Client: The target is a DUF3067 family protein from Prochlorococcus, possibly a single domain: MPDVLTVHNQYHYVPSRCAIALKSSYLNDLILKMTFEIAEKPRKQLTVQEMVYLVRRRWGVSYDLRLEVKGSSIYFQIMWAYLEQQSFCCTEKEYLEKVSYVVDVLNRLGQQGLIREWIPSCSGKPRVGRALNLHLKGGELLREFLL

My starting design is a 94-residue minibinder: SDEAVLKGYSEDELDDHLLAGNAFVLKNPKAMKFLERRSNVHAKFVATKDPKEKKELRKESNAIELEFAKEFGKDPIKVKMFFVLFSKMMKKMQ

Backbone model:
């Protein structure tokens, strides 16, 4: 079976003995191949159910969640109040609506992977007056080349 | 190492950064020329065994990255991240 990319490599071989002349036309083709390689990767959006699961699995309760903007930076926060507490200020419906907003923003900022990695691995738990904070650096990367 | 600059980011974030940088380079002929220069310097760096030449090629690569950042008003650390990611993907696709 012929390789779909054979025509693209006729003139621009992979460097071997003399790895010197990487031309713009070869790099253009390489960029397109990178795009296909990355686009084939599945990306699973974060859901409300998954967020609540991550929080409950880590700490045993559904902590309140917050997004805080400080200057040009955005922080994801795990607050010390939690849904299962009788004194909690919101209904379960209102809590899930807040989580839905947070998840939607995290997905738009491409932070799903960071959240999935951070919640299981971060140190400690929120305490009264001391939320856990995660700086959402990925939004800064996206802005660098797109904005 | 060069991979240290990538610490603190998920694979999805790094993939998005590489894709965005690639799109920027495709749209900007001057940026494509920077990628061409940096890629050829990197290829020489990989090929040579002379420590003095490796050191000089590393300096040249760093200078190209800083020139790119200055030319397009970009954060030099995020530019270096792009070039490191590009080189890693190019090696992976060999």
């Amino acid at each position: 079976m012929p390789d779909v990319l054979t025509v693209h490599n006729q003139y621009h071989y992979v460097p071997s003995r003399c790895a010197i002349a990487l031309k713009s036309s070869y790099l253009n083709d390489l960029i397109l191949k990178m795009t296909f390689e990355i686009a084939e990767k599945p990306r699973k959006q974060l859901t409300v159910q998954e967020m609540v699961y991550l929080v409950r699995r880590r700490w045993g309760v559904s902590y309140d969640l917050r997004l805080e903007v400080k200057g040009s930076s955005i922080y994801f926060q795990i607050m010390w109040a939690y849904l299962e507490q009788q004194s909690f200020c919101c209904t379960e419906k209102e809590y899930l609506e807040k989580v839905s907003y947070v998840v939607d923003v995290l997905n738009r900022l491409g932070q799903q992977g960071l959240i999935r990695e951070w919640i299981p691995s971060c140190s400690g738990k929120p305490r009264v007056g001391r939320a856990l904070n995660l700086h959402l650096k990925g939004g800064e990367l996206l802005r660098e080349f797109l904005l | 190492s060069d991979e240290a600059v990538l610490k603190g980011y998920s694979e999805d974030e790094l993939d998005d950064h590489l894709l965005a940088g690639n799109a920027f380079v495709l749209k900007n002929p001057k940026a494509m020329k920077f990628l061409e220069r940096r890629s050829n310097v990197h290829a020489k760096f990989v090929a040579t065994k002379d420590p003095k030449e490796k050191k000089e090629l590393r300096k040249e690569s760093n200078a190209i990255e800083l020139e790119f950042a200055k030319e397009f008003g970009k954060d030099p650390i995020k530019v270096k991240m792009f070039f490191v990611l590009f080189s890693k993907m190019m090696k992976k696709m060999q």

Where does it sit?

Consultant: Mainly along a target helix bearing hydrophobic L27, L30, I31, M34 and I38, and against a second patch at L141 and F145. The target's K41, R43 and E144 offer charged partners. All structures and outcomes here are computed by a model, with nothing measured experimentally. Mutations are always in the binder, and each variant is compared with the baseline, the best design so far.

Client: What about H to F at position 17, N to L at 22 and M to K at 89?

Consultant: Together they are predicted to be neutral, so the baseline stays. In helix 2, F17 keeps histidine's contacts with target L141 and F145, while L22 adds target M34. In helix 5, K89 trades packing against target I38 for a salt bridge to E37.

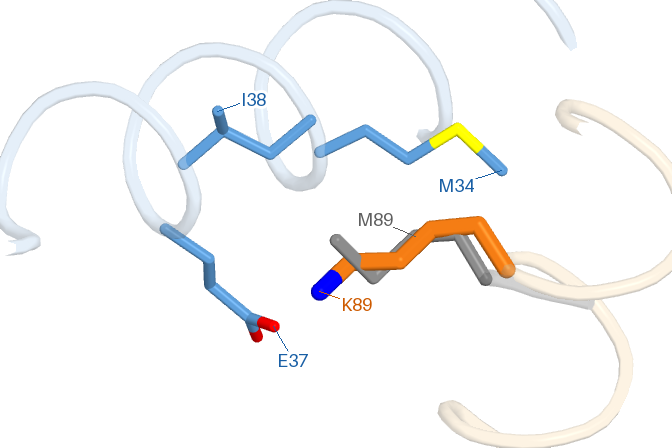
M to K at position 89, with the old side chain gray, the new one orange, and target M34, E37 and I38 blue. The close-ups each come from a single predicted structure, whose polar contacts are dashed; the discussion ignores those that don't recur across predictions.

Client: And F to T at position 24 with D to Q at 75?

Consultant: This variant is far less likely to bind, by the model, and cannot be placed reliably. In the baseline, F24 rests against target F145 and the backbone of loop residue D75 hydrogen-bonds to target E144. Losing the aromatic pairing may matter, though either mutation could be responsible.

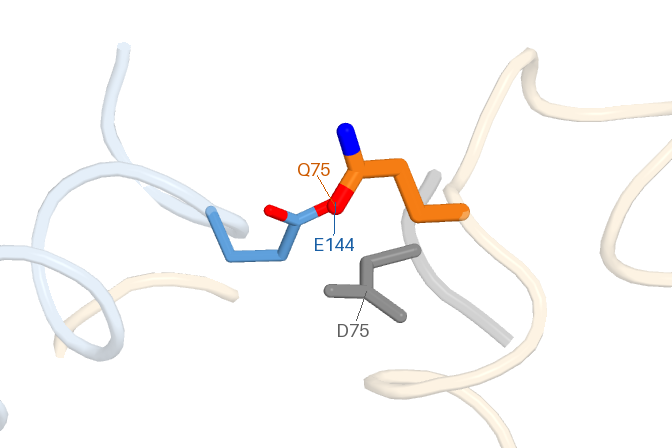
D to Q at position 75 near target E144, overlaid on the baseline pose.

Client: How about D to M at position 16 and F to H at 68?

Consultant: The modelled interface improves, and both mutations enter the baseline. Position 16 gives up a salt bridge to target R43 for light contacts with R43, R108, L109, G110 and L142. In helix 4, H68 only grazes target F145, where phenylalanine packed. Binder G8, D12 and E13 gain contacts with target K137, G110 and Q111 respectively, so the benefit may come from how that whole stretch settles.

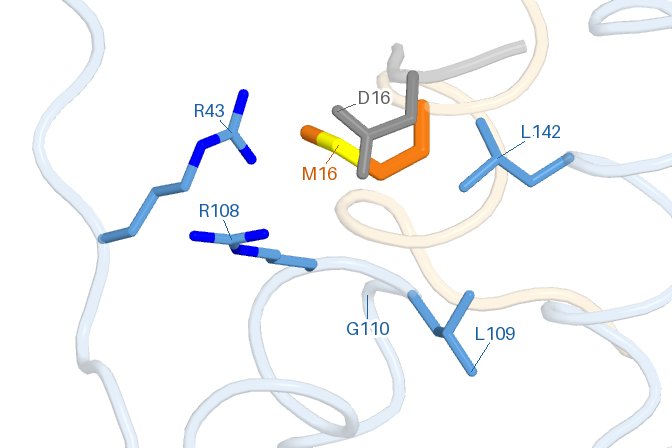
D to M at position 16 among target R43, R108, L109, G110 and L142.

Client: What do A to V at position 43 and K to R at 78 do?

Consultant: They are predicted to be deleterious. V43 in helix 3 gains contact with target L22, and R78 in helix 5 adds salt bridges to target E140 and E144 while keeping lysine's packing. These apparent gains don't explain the result.

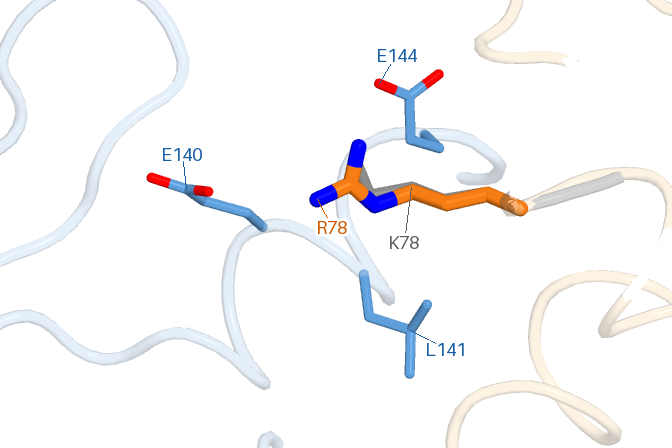
K to R at position 78 beside target E140, L141 and E144.

Client: Take L to H at position 18, F to A at 82 and F to E at 86.

Consultant: That set is predicted to be severely damaging, with no dependable pose. The baseline's L18 meets target I38, F82 meets target F145, and F86 covers target L27, L30, I31 and M34. Shrinking one hydrophobic side chain and making the others polar or charged probably undermines both patches.

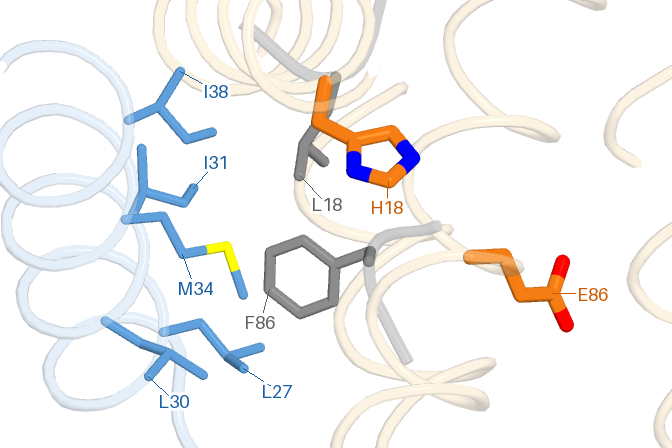
F to E at position 86 and L to H at 18, overlaid on the baseline pose with target L27, L30, I31, M34 and I38.

Client: What of E to D at position 13, L to E at 19 and G to V at 73?

Consultant: By the model, binding becomes much less likely and the placement uncertain. Baseline E13 hydrogen-bonds to target Q111, L19 lies against target T35 and I38, and loop residue G73 has no steady contact. Aspartate may fall short of Q111, while glutamate would put charge against a largely nonpolar surface.

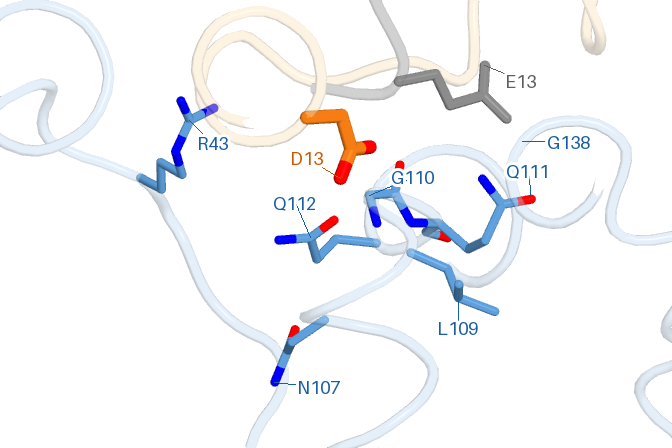
E to D at position 13, overlaid on the baseline pose near target G110, Q111 and G138.

Client: And D to E at position 15 with K to L at 27?

Consultant: The modelled interface deteriorates sharply, leaving no trustworthy pose. Baseline D15 touches target I38 and forms salt bridges with K41 and R43, whereas binder K27 has no steady partner. Glutamate keeps the charge, so length may matter at 15, but that mutation isn't isolated.

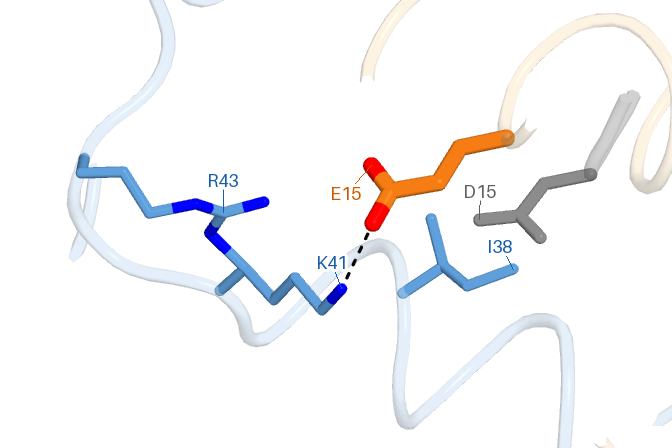
D to E at position 15 with target I38, K41 and R43.

Client: Suppose we take A to K at position 20, F to M at 24 and L to R at 26?

Consultant: These helix 2 mutations are predicted to be damaging, and the pose shifts. M24 loses the ring's contact with target F145, K20 only brushes target L141, and R26 still reaches target I31. Poorer coverage of F145 is a plausible cause.

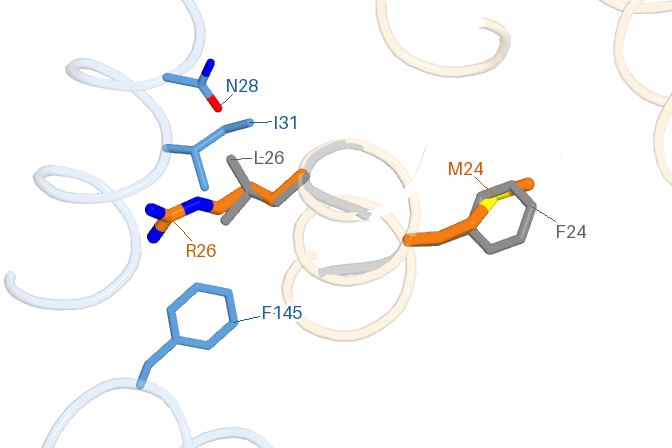
L to R at position 26 and F to M at 24 near target N28, I31 and F145, with the old binder overlaid on the new pose.

Client: How do E to Q at position 11, L to H at 19 and V to W at 79 fare?

Consultant: The variant is less likely to bind, by the model. Q11 loses the salt bridge to target K41, and H19 keeps leucine's neighbors, target T35 and I38, with a more polar side chain. W79 gains packing against target F145, apparently too little to compensate.

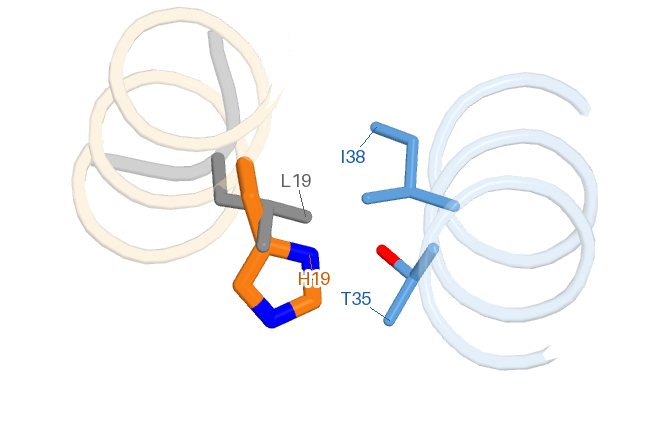
L to H at position 19 against target T35 and I38.

Client: What about N to W at position 22, N to W at 40 and A to R at 47?

Consultant: They are predicted to be strongly deleterious, and no reliable pose emerges. In the baseline, N22 touches target I31, N40 hydrogen-bonds to the backbone of target L22, and A47 touches target R17. All the replacements are bulkier, which suggests crowding.

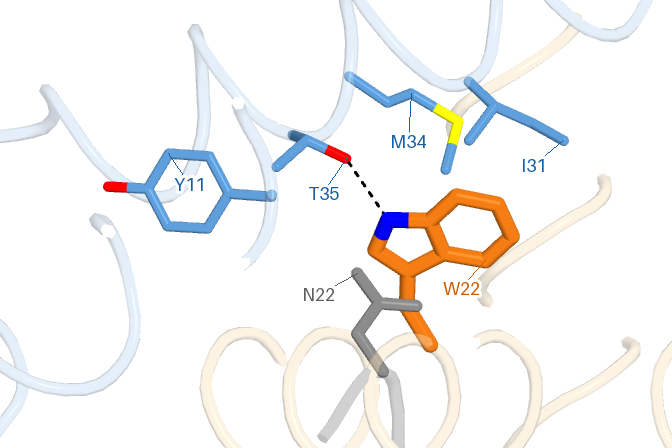
N to W at position 22 near target Y11, I31, M34 and T35.

Client: And M to E at position 16 with K to R at 74?

Consultant: The modelled interface deteriorates. E16 loses methionine's light contacts, and R74 loses lysine's hydrogen bond to the backbone of target E144. The contacts that binder G8, D12 and E13 gained earlier also disappear.

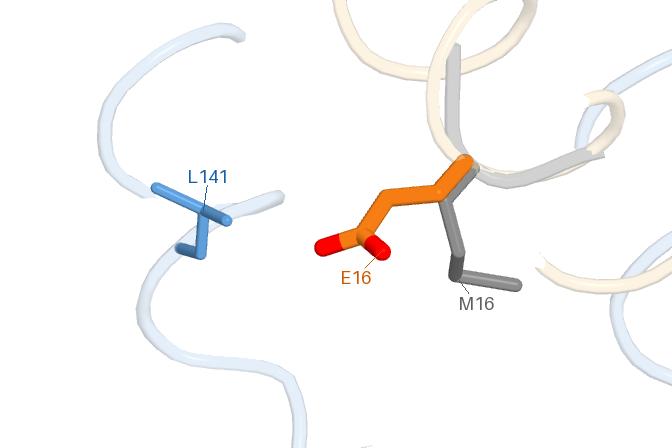
M to E at position 16 with target L141, the old binder overlaid on the new pose.

Client: What happens with N to V at position 40 and M to Y at 93?

Consultant: The pair is predicted to be tolerated, without displacing the baseline. V40 still touches target L22 but cannot hydrogen-bond to its backbone. Y93 keeps methionine's packing against target L30, K33 and M34 and adds a hydrogen bond to E37. Gains and losses may cancel.

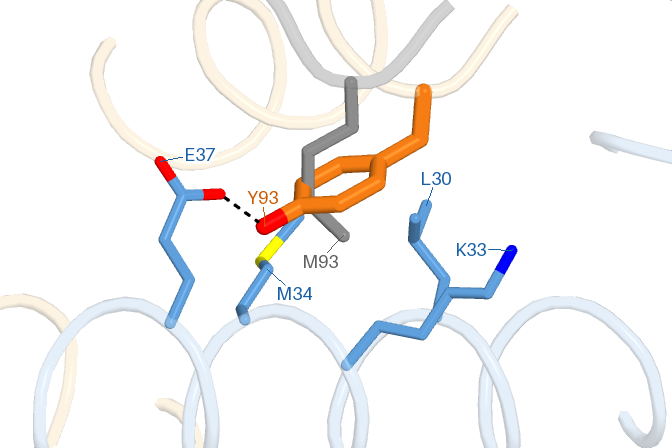
M to Y at position 93 beside target L30, K33, M34 and E37.

Client: Consider M to D at position 16, V to I at 46 and M to L at 90.

Consultant: Binding is less likely, by the model. D16 regains its salt bridge to target R43, yet binder G8, D12 and E13 again lose contacts. Position 46 still has no steady partner, and L90 keeps target L30. This hints that an acid at 16 suits the surrounding stretch poorly.

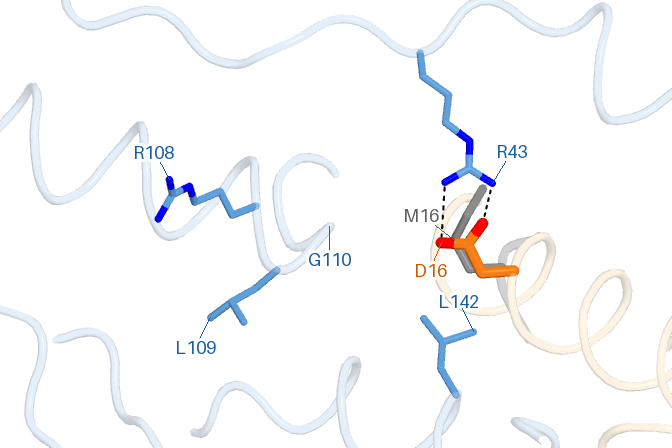
M to D at position 16 among target R43, R108, L109, G110 and L142.

Client: How about E to Q at position 13, N to L at 22 and S to L at 39?

Consultant: The combination is predicted to be damaging. Q13 keeps the hydrogen bond to target Q111, L22 adds target M34, and L39 sits more firmly against target L27. The cost may lie elsewhere, since binder F24 and V25 lose their packing against target F145 and I31.

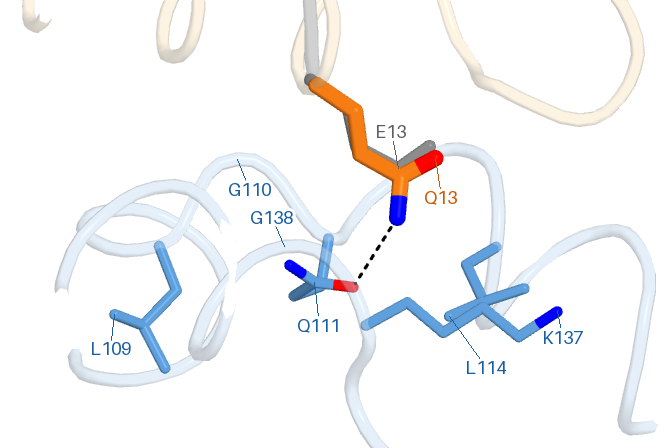
E to Q at position 13 near target Q111, K137 and G138.

Client: And E to D at position 11 with D to E at 75?

Consultant: Here the modelled interface deteriorates. E75 keeps the backbone hydrogen bond to target E144, but D11 loses the salt bridge to target K41, probably because it is too short.

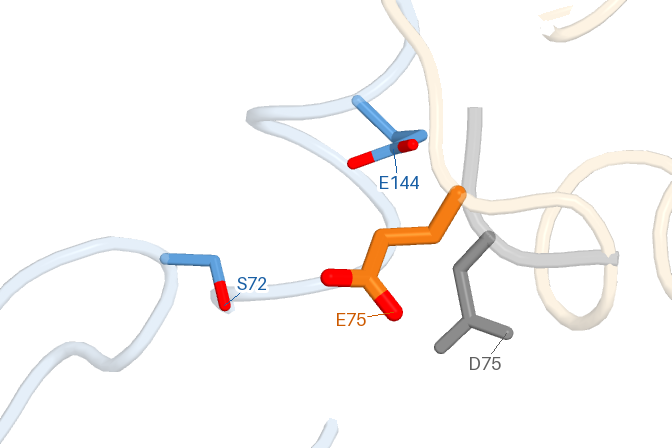
D to E at position 75 with target S72 and E144.

Client: What of S to L at position 10, E to F at 13 and M to S at 32?

Consultant: They are predicted to be highly damaging, and the binder has no convincing placement. Baseline S10 grazes target G110, E13 bonds to target Q111, and M32 lies against target S24 and N28. Phenylalanine cannot supply that hydrogen bond, and serine offers less packing surface than methionine; either could contribute.

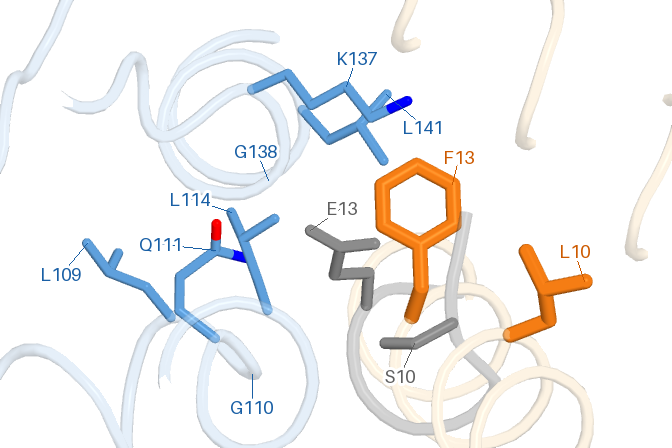
E to F at position 13 and S to L at 10, overlaid on the baseline pose near target G110, Q111 and G138.

Client: What do L to F at position 18, A to R at 43 and K to M at 74 give?

Consultant: They are predicted to be advantageous, and all join the baseline. F18 spans target M34 and I38, where leucine reached only I38. Unlike alanine, binder R43 hydrogen-bonds to the backbones of target C18 and I20 and rests against C18 and L22. M74 exchanges the bond to target E144 for hydrophobic contact with F145. Each looks useful, but their contributions can't be separated.

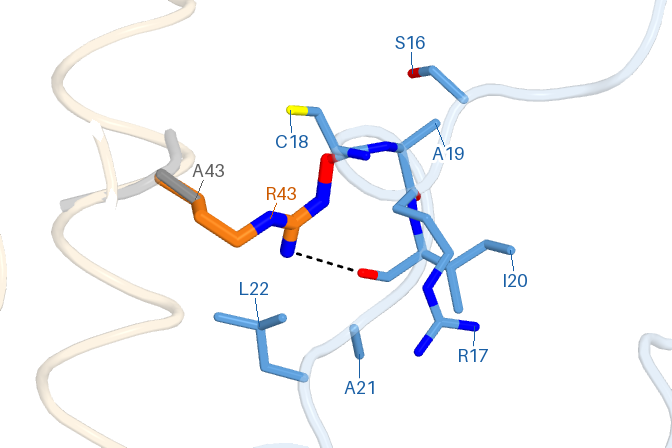
A to R at position 43 beside target C18, I20 and L22.

Client: And E to Q at position 13, E to Q at 36 and M to F at 89?

Consultant: This variant is far less likely to bind, by the model. Q13 loses the hydrogen bond to target Q111, Q36 switches its bond from target S24 to the backbone of L22, and F89 keeps target M34 and I38 but loses E37. Glutamine at 13 held its bond in an earlier variant, so that loss seems to depend on context.

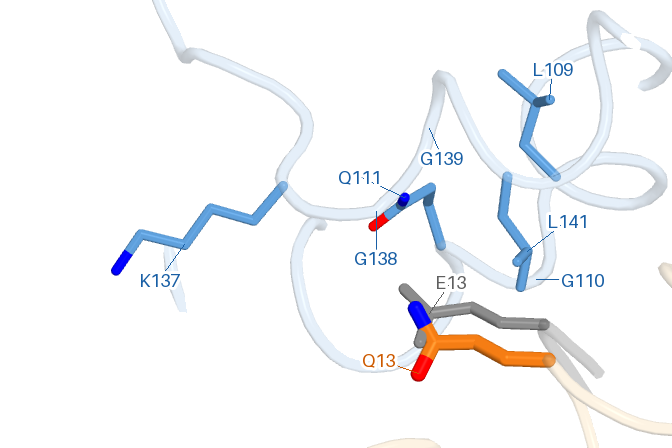
E to Q at position 13 near target G110, Q111, G138 and L141.

Client: Which design comes out best overall?

Consultant: The one carrying D to M at position 16, L to F at 18, A to R at 43, F to H at 68 and K to M at 74. By the model, it is far more likely to bind than the starting design.

Its sequence is: SDEAVLKGYSEDELDMHFLAGNAFVLKNPKAMKFLERRSNVHRKFVATKDPKEKKELRKESNAIELEHAKEFGMDPIKVKMFFVLFSKMMKKMQ

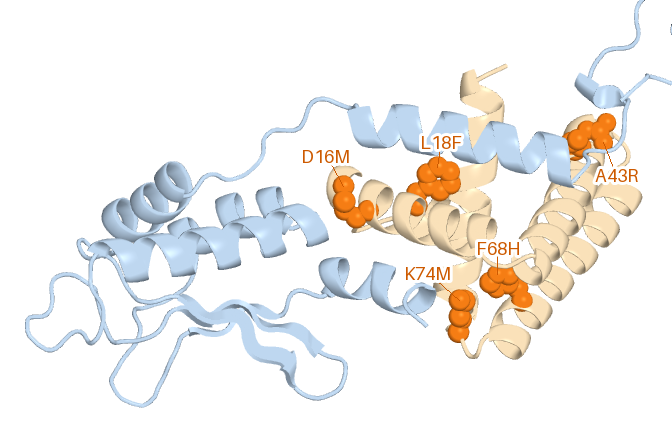
The final complex, with the target pale blue, the binder pale orange and side chains that differ from the start as orange spheres.

Client: So what does this target want from a binder?

Consultant: The mutations come in groups, so single-position preferences are inferences. The predictions favor hydrophobic coverage of both patches: binder F18, L19, F86, M89 and M93 along the target helix from L27 to I38, and binder F24, M74 and F82 around target F145.

Around that core, they favor polar side chains with suitable reach: glutamate at 11 for target K41, aspartate at 15 for target K41 and R43, glutamates at 13 and 36 for target Q111 and S24, and arginine at 43 for the target backbone at C18 and I20. At 16, they prefer methionine to either acid.

They argue against small or polar replacements in the hydrophobic patches, and against adding bulk at 22, 40 and 47 together. Avoid assuming that aspartate and glutamate are interchangeable, or that an extra salt bridge will improve the modelled interface.